Q: The target is the flagellar assembly factor FliW from Bacillota.

Target sequence: MFVDKGEVGKVQLETRFGTIAVEEDQIINFPRGILGFGDYHRYVLVERENSSFCLLQSVDEPGLSFVVIMPELVRADYEVELSDEEIELLQIGSPEDGRVFGIVTIPENVAEMTVNLQAPVVINTKDKLGAQLIISGDKYHTKHNVLAEMHKNAYLLQQKSKEQQSAEEVPESV

Starting minibinder: NSTMEMEIIELPGGRKIARFTYTDDNGETYILDLPYDVEITDEQRAIAESTYRYSKKNPGFLVFLAEYVRNR

In silico complex, binder last:
């Protein structure tokens, strides 16, 4: 057994996938917390190779974590416009400093998992600040079916490819 | 060395699932089950098949979900 307190500057986190050691500079501060969990401010984004999912793990409460996904997987043109107040809160100096995530809910039937695109989590990766924001308007909702939206995007891309192929080929007798 | 497979399995009562099985280069196996029965629309079956195609190219997607289910 490796002694988990033997490394200077590292924090041991218990997660649903096991215990991990993280550097203190990986801790992301959420000054306002996450909706419904405003008393919890310190999180680590646990990333896995070649996965669209991440785990946003509370440093202070082992039982508190959020499954998050890159929203572009569900809506390829997803963008978040930040207000001046939100830019100041997150101290975002350039677009590449901000990463956007949607919180995923995974029920007993995994096929029904949804992502909240109305209240994204935005993380300044440089300064280690995060916030959950609320997008106004009707375009995005709190429950988008992940698998259905991914299928719809793949279907739309397939239809676009067929239209381009047909326009480039010899006439309709094909 | 890694493999990704989908199998349609008939359950008691006539219901069906699509079982995705990923075996990584270390021999670790990850399993995810999605509904695939006749009570689901043709679109929902196509969703399961699209999920398989995506997972085949992006096995980390399936690995995460399988581990999530295993540890819930």
């Amino acid at each position: 057994m490796f002694v988990d307190k033997g490394e200077v500057g590292k924090v041991q986190l218990e997660t649903r996938f096991g215990t991990i050691a993280v550097e203190e500079d990986q801790i992301i501060n959420f000054p306002r917390g996450i909706l419904g969990f405003g008393d919890y401010h310190r999180y680590v984004l646990v990333e896995r190779e070649n996965s669209s999912f991440c785990l946003l793990q509370s440093v202070d409460e082992p039982g508190l974590s959020f499954v998050v996904i890159m929203p572009e997987l569900v809506r390829a043109d997803y963008e978040v416009e930040l207000s001046d107040e939100e830019i100041e809160l997150l101290q975002i100096g350039s677009p590449e400093d901000g990463r956007v995530f949607g919180i995923v809910t995974i029920p007993e039937n995994v096929a029904e998992m949804t992502v909240n695109l109305q209240a994204p989590v935005v993380i300044n990766t440089k300064d280690k600040l995060g916030a959950q924001l609320i997008i106004s308007g009707d375009k995005y909702h709190t429950k988008h079916n992940v698998l259905a939206e991914m299928h719809k995007n793949a279907y739309l891309l397939q239809q676009k490819s067929k239209e381009q192929q047909s326009a480039e080929e010899v006439p309709e007798s094909v | 060395n890694s493999t990704m497979e989908m199998e349609i399995i008939e359950l008691p009562g006539g219901r069906k699932i699509a079982r995705f099985t990923y075996t990584d280069d270390n021999g670790e196996t990850y399993i995810l089950d999605l509904p695939y029965d006749v009570e689901i629309t043709d679109e929902q079956r196509a969703i399961a098949e699209s999920t398989y195609r995506y997972s085949k190219k992006n096995p980390g997607f399936l690995v995460f979900l399988a581990e999530y289910v295993r540890n819930r």

A: All structures and effects on binding here are computed predictions, plausible estimates rather than measurements.

Q: Val69, in the binder's second helix, only grazes target Val110. Is V69L neutral for binding?

A: Yes, it is predicted to be about neutral. Leucine rests more fully against Val110, but binder Arg72 loses a hydrogen bond to the backbone of target Glu108, perhaps offsetting that. The starting design remains the reference, meaning the best so far.

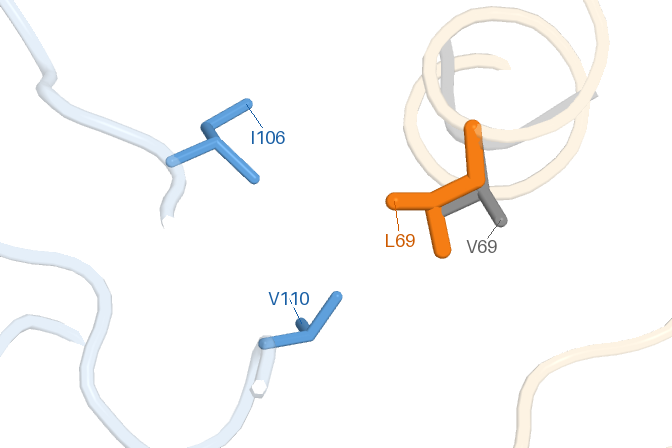
V69L near target Ile106 and Val110, with the old side chain gray, the new one orange and target residues blue. Here and below, any dashes link polar atoms that lie close in one sampled model; a bond that most other predictions lack is treated as absent in the text.

Q: In the same helix, Tyr68 lies against target Arg16, Phe17, Val67 and Ile106. Is Y68R positive, negative or null for affinity?

A: Strongly negative, by prediction. The variant has no reliable placement on the target. Arginine probably cannot replace an aromatic ring in this largely nonpolar patch.

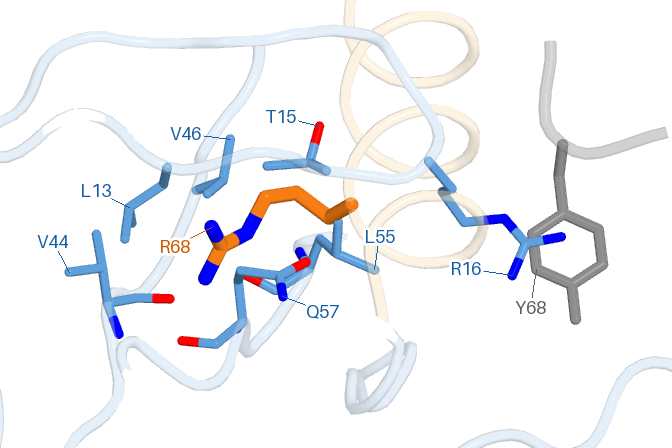
Y68R, overlaid on the reference pose, with target residues including Leu13, Thr15 and Arg16.

Q: Phe64, also in the second helix, contacts target Phe17, Phe53 and Val67. How does F64I alter recognition?

A: Modelled recognition worsens sharply. Isoleucine meets target Arg48 and Phe53 but loses Phe17 and Val67. Being hydrophobic seems insufficient without the ring's reach and flat shape.

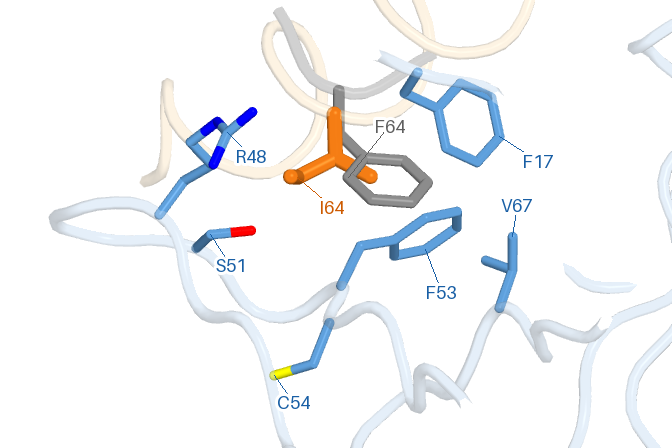
F64I among target Phe17, Arg48, Phe53 and Val67.

Q: E43A/F64Q replaces that same ring along with first-helix Glu43, which has no lasting target contact. Does it undermine what the reference does well?

A: Yes, predicted binding is weaker. Ala43 makes no steady contact either. Gln64 touches target Ser51 and Phe53 and hydrogen-bonds to the backbone of Ser52 and Phe53. Binder Phe61 gains target Ser52, while binder Glu67 and Tyr68 lose target Phe17 and Val67, respectively. The polar bonds may only partly repay the lost packing, though neither swap is isolated.

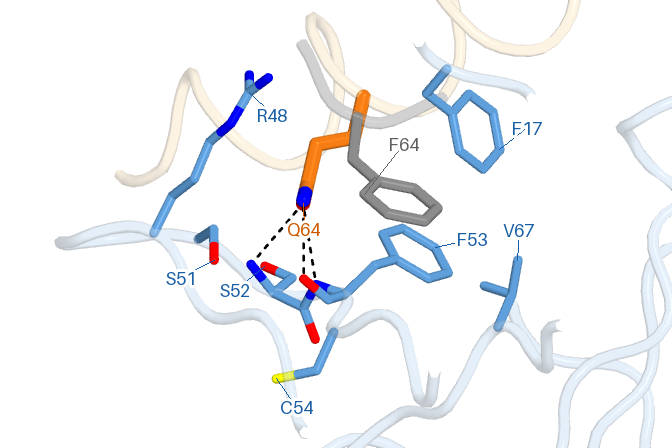
F64Q with target Phe17, Ser51, Ser52 and Phe53.

Q: Thr29, on the binder's third strand, has no steady target contact, and first-helix Ala46 just brushes target His151. After T29I/A46E, does binding go down?

A: No, it is expected to go up, and this variant becomes the reference. The contacts don't explain why: Ile29 still has no steady partner, and Glu46 only skims His151.

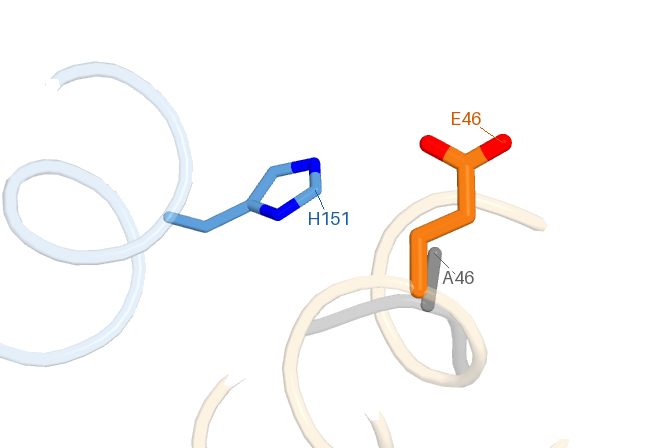
A46E beside target His151.

Q: In the binder's first helix, Thr51 lightly touches target Leu147, while Tyr54 hydrogen-bonds to target Ser52 and leans on Leu73 and Met150. Is T51K/Y54V a neutral change?

A: No, it is predicted to be very detrimental, leaving no dependable bound arrangement. Valine lacks tyrosine's reach and hydroxyl, and lysine brings charge near a nonpolar surface. Either could be responsible.

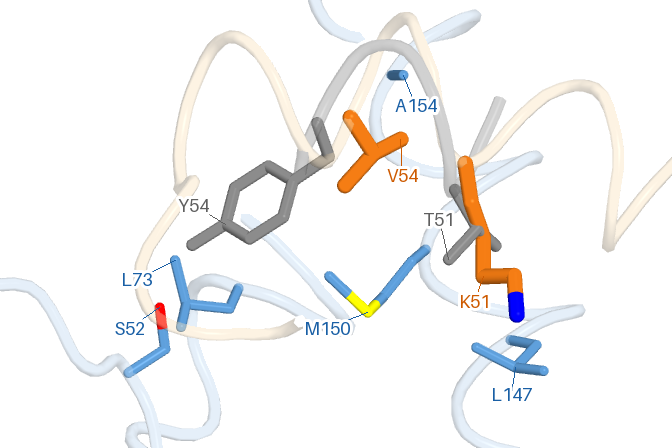
T51K/Y54V with target Ser52, Leu73, Leu147 and Met150.

Q: E46T/Y68D changes binder Glu46, at the fringe of target His151, and Tyr68, whose ring covers the patch around target Phe17. How would you rate it for affinity?

A: Heavily negative in the prediction, with no trustworthy pose. Putting a short, charged aspartate in the ring's place is the likelier cause, although E46T may contribute.

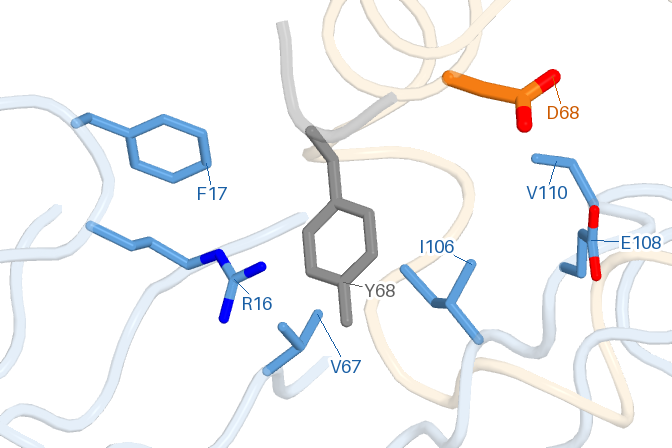
Y68D, overlaid on the reference pose, with target Arg16, Phe17, Val67 and Ile106.

Q: Leu65, in the binder's second helix, nestles against target Phe53, Val110 and Met113. What does L65N do to recognition?

A: Computed recognition becomes far worse, and the binder's placement is uncertain. Asparagine is close to leucine in size, so the likely problem is burying a polar amide among greasy side chains.

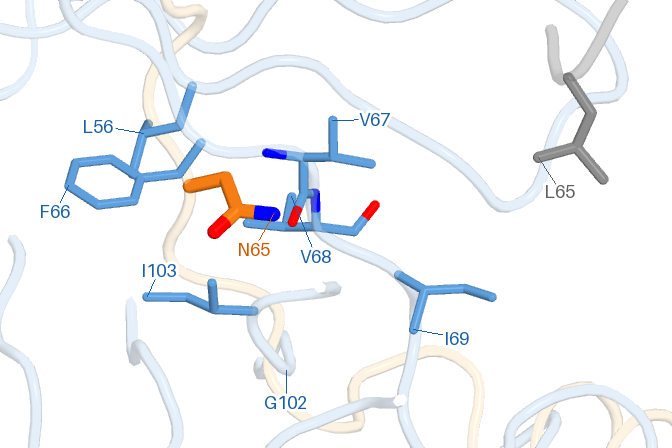
L65N, overlaid on the reference pose, with target residues including Phe66, Val67 and Ile69.

Q: L65R/Y68L changes both that leucine and the tyrosine lying against target Phe17 and Ile106. Does it undercut the reference?

A: Yes, severely, according to the prediction, and no convincing complex emerges. Arginine would put charge into a hydrophobic site, while leucine may fill the ring's space poorly. Their effects can't be separated.

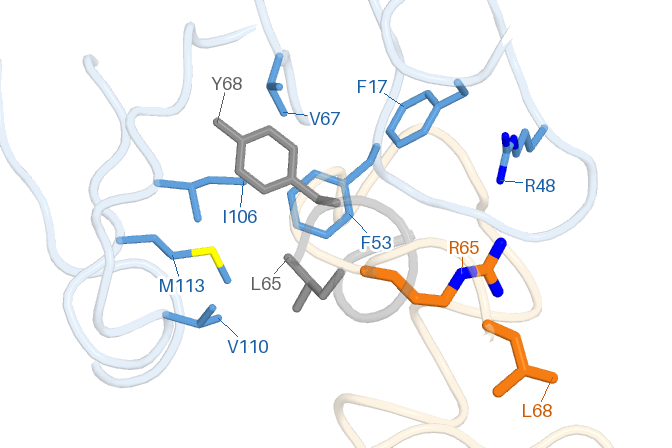
L65R/Y68L, overlaid on the reference pose, with target Phe17, Phe53, Ile106 and Met113.

Q: First-helix Ser50 touches and hydrogen-bonds to target His151. Second-helix Phe61 sits among target Phe53, Leu73, Leu147 and Met150. Does binding fall with S50H/F61K?

A: Yes, predicted binding falls steeply, with no reliable pose. Burying lysine in that nonpolar pocket is probably costly, but losing the serine could matter too.

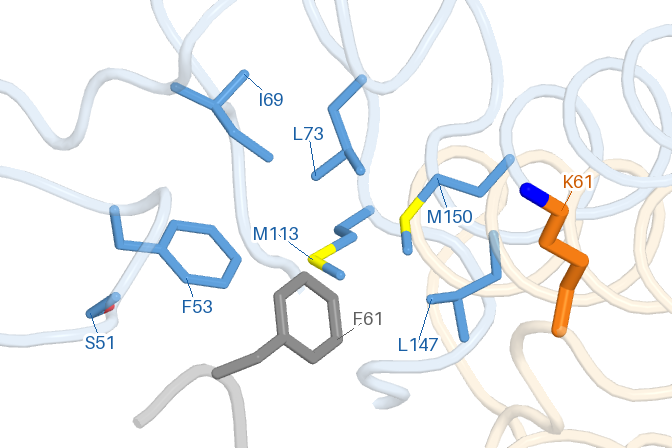
F61K, overlaid on the reference pose, with target Phe53, Leu73, Leu147 and Met150.

Q: Is S50K neutral, changing only the serine that bonds to target His151?

A: No, it is computed to be highly detrimental. Lysine still touches His151 but loses the hydrogen bond. Binder Thr51 now bonds to that histidine, while binder Ile47 loses contact with it and Phe61 parts from target Leu73. A small side chain may let this helix seat more closely.

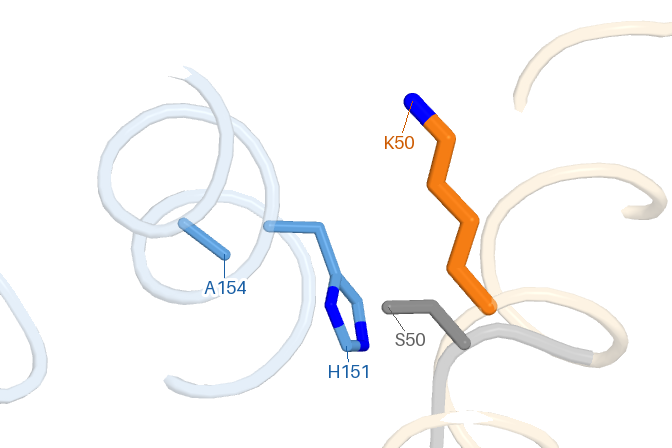
S50K near target His151 and Ala154.

Q: Y68K puts lysine where the binder's tyrosine meets target Arg16, Phe17, Val67 and Ile106. Positive, negative or null?

A: Very negative for expected affinity, and the bound position is unresolved. As with arginine, a long, charged chain appears to be a poor substitute for the ring, and target Arg16 may repel it.

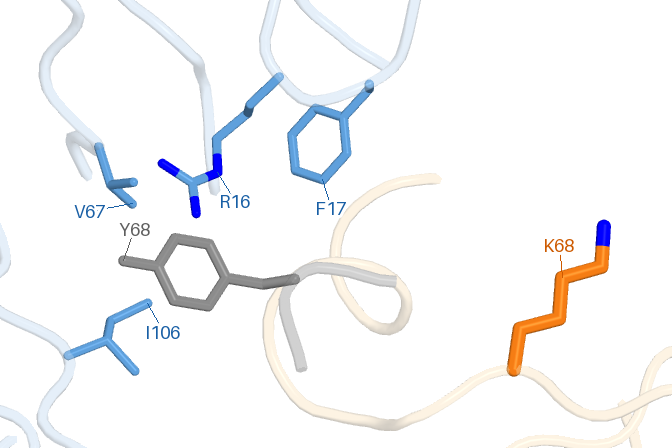
Y68K, overlaid on the reference pose, with target Arg16, Phe17, Val67 and Ile106.

Q: Asp37, in a binder loop, has no steady target partner, and Val69 grazes target Val110. How does D37K/V69L affect recognition?

A: Predicted recognition improves, making this the reference. Leu69 settles against Val110, while Lys37 has no lasting contact. Binder Pro35 shifts from target Ala111 to Asn109, and binder Arg72 loses its hydrogen bonds to the backbone of target Pro107 and Glu108. V69L alone is about neutral in the starting design, so D37K or the combination may matter, perhaps because added positive charge suits this acidic target.

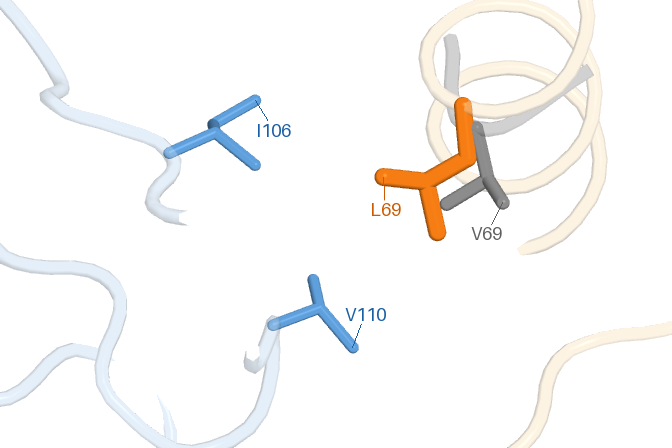
V69L beside target Ile106 and Val110.

Q: L65Q replaces the binder leucine that faces the hydrophobic patch around target Phe53 and Met113. Does it undermine the reference?

A: Yes, modelled binding is far poorer, with no credible placement. Glutamine is longer than asparagine yet also fares badly, suggesting that the site needs a nonpolar side chain.

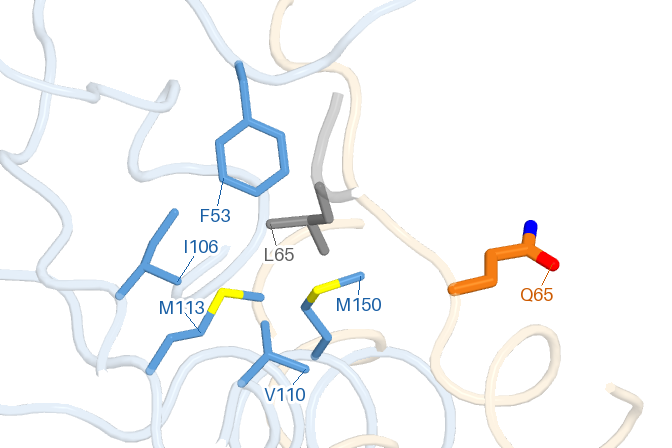
L65Q, overlaid on the reference pose, with target Phe53, Ile106, Val110 and Met113.

Q: Pro35, on the binder's third strand, now rests against target Asn109. After P35K, does binding drop?

A: No, it is predicted to rise, and this variant becomes the reference. Lysine keeps the Asn109 contact, adds a backbone hydrogen bond to it and forms a salt bridge with target Glu108. Binder Leu34 and Leu65 gain target Val110 and Ile106, respectively, though binder Gly60 loses its bond to target Ser51. Charge pairing and release from proline's rigidity probably improve the fit to this target loop.

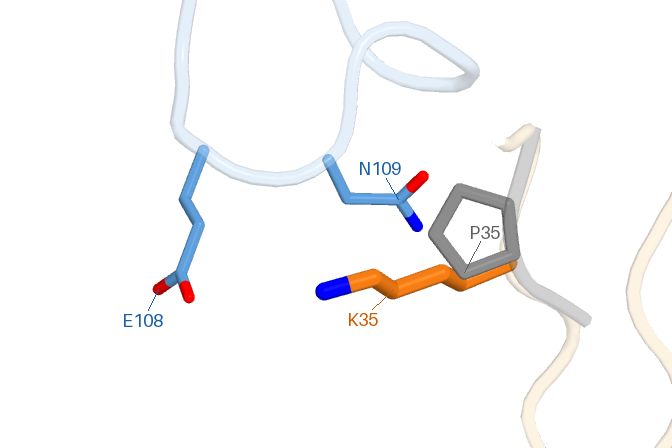
P35K beside target Glu108 and Asn109.

Q: Which design is best overall?

A: The one carrying T29I/P35K/D37K/A46E/V69L. Its predicted binding is far better than the starting design's, and its interface is modelled with confidence.

Final sequence: NSTMEMEIIELPGGRKIARFTYTDDNGEIYILDLKYKVEITDEQREIAESTYRYSKKNPGFLVFLAEYLRNR

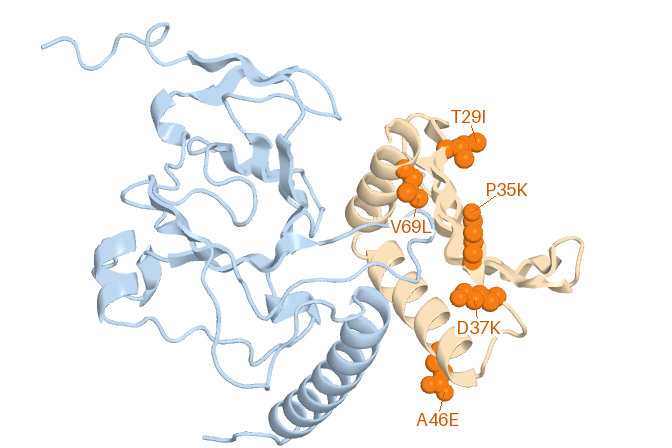
The whole final complex, with the target pale blue, the binder pale orange and side chains that differ from the start as orange spheres.

Q: What does this target want from a binder?

A: The predictions favor a hydrophobic face on the binder's second helix, with aromatic rings at Phe61, Phe64 and Tyr68 and a nonpolar Leu65. These cover target Phe17, Phe53, Val67, Ile106 and Met113. On the first helix, they favor a small hydrogen-bonding Ser50 against target His151, with binder Ile47 and Tyr54 packing nearby. The case for Phe61 and Tyr54 is less direct, since each changes only alongside another swap.

Around that core, binder Gly60 makes a backbone hydrogen bond with target Asn50, and binder Glu67 pairs with target Arg48. The room for predicted improvement lies at the edges, most clearly with a lysine at binder position 35 facing target Glu108. Avoid putting charges or amides in the hydrophobic core, trading its rings for smaller aliphatic side chains, or adding bulk at binder position 50.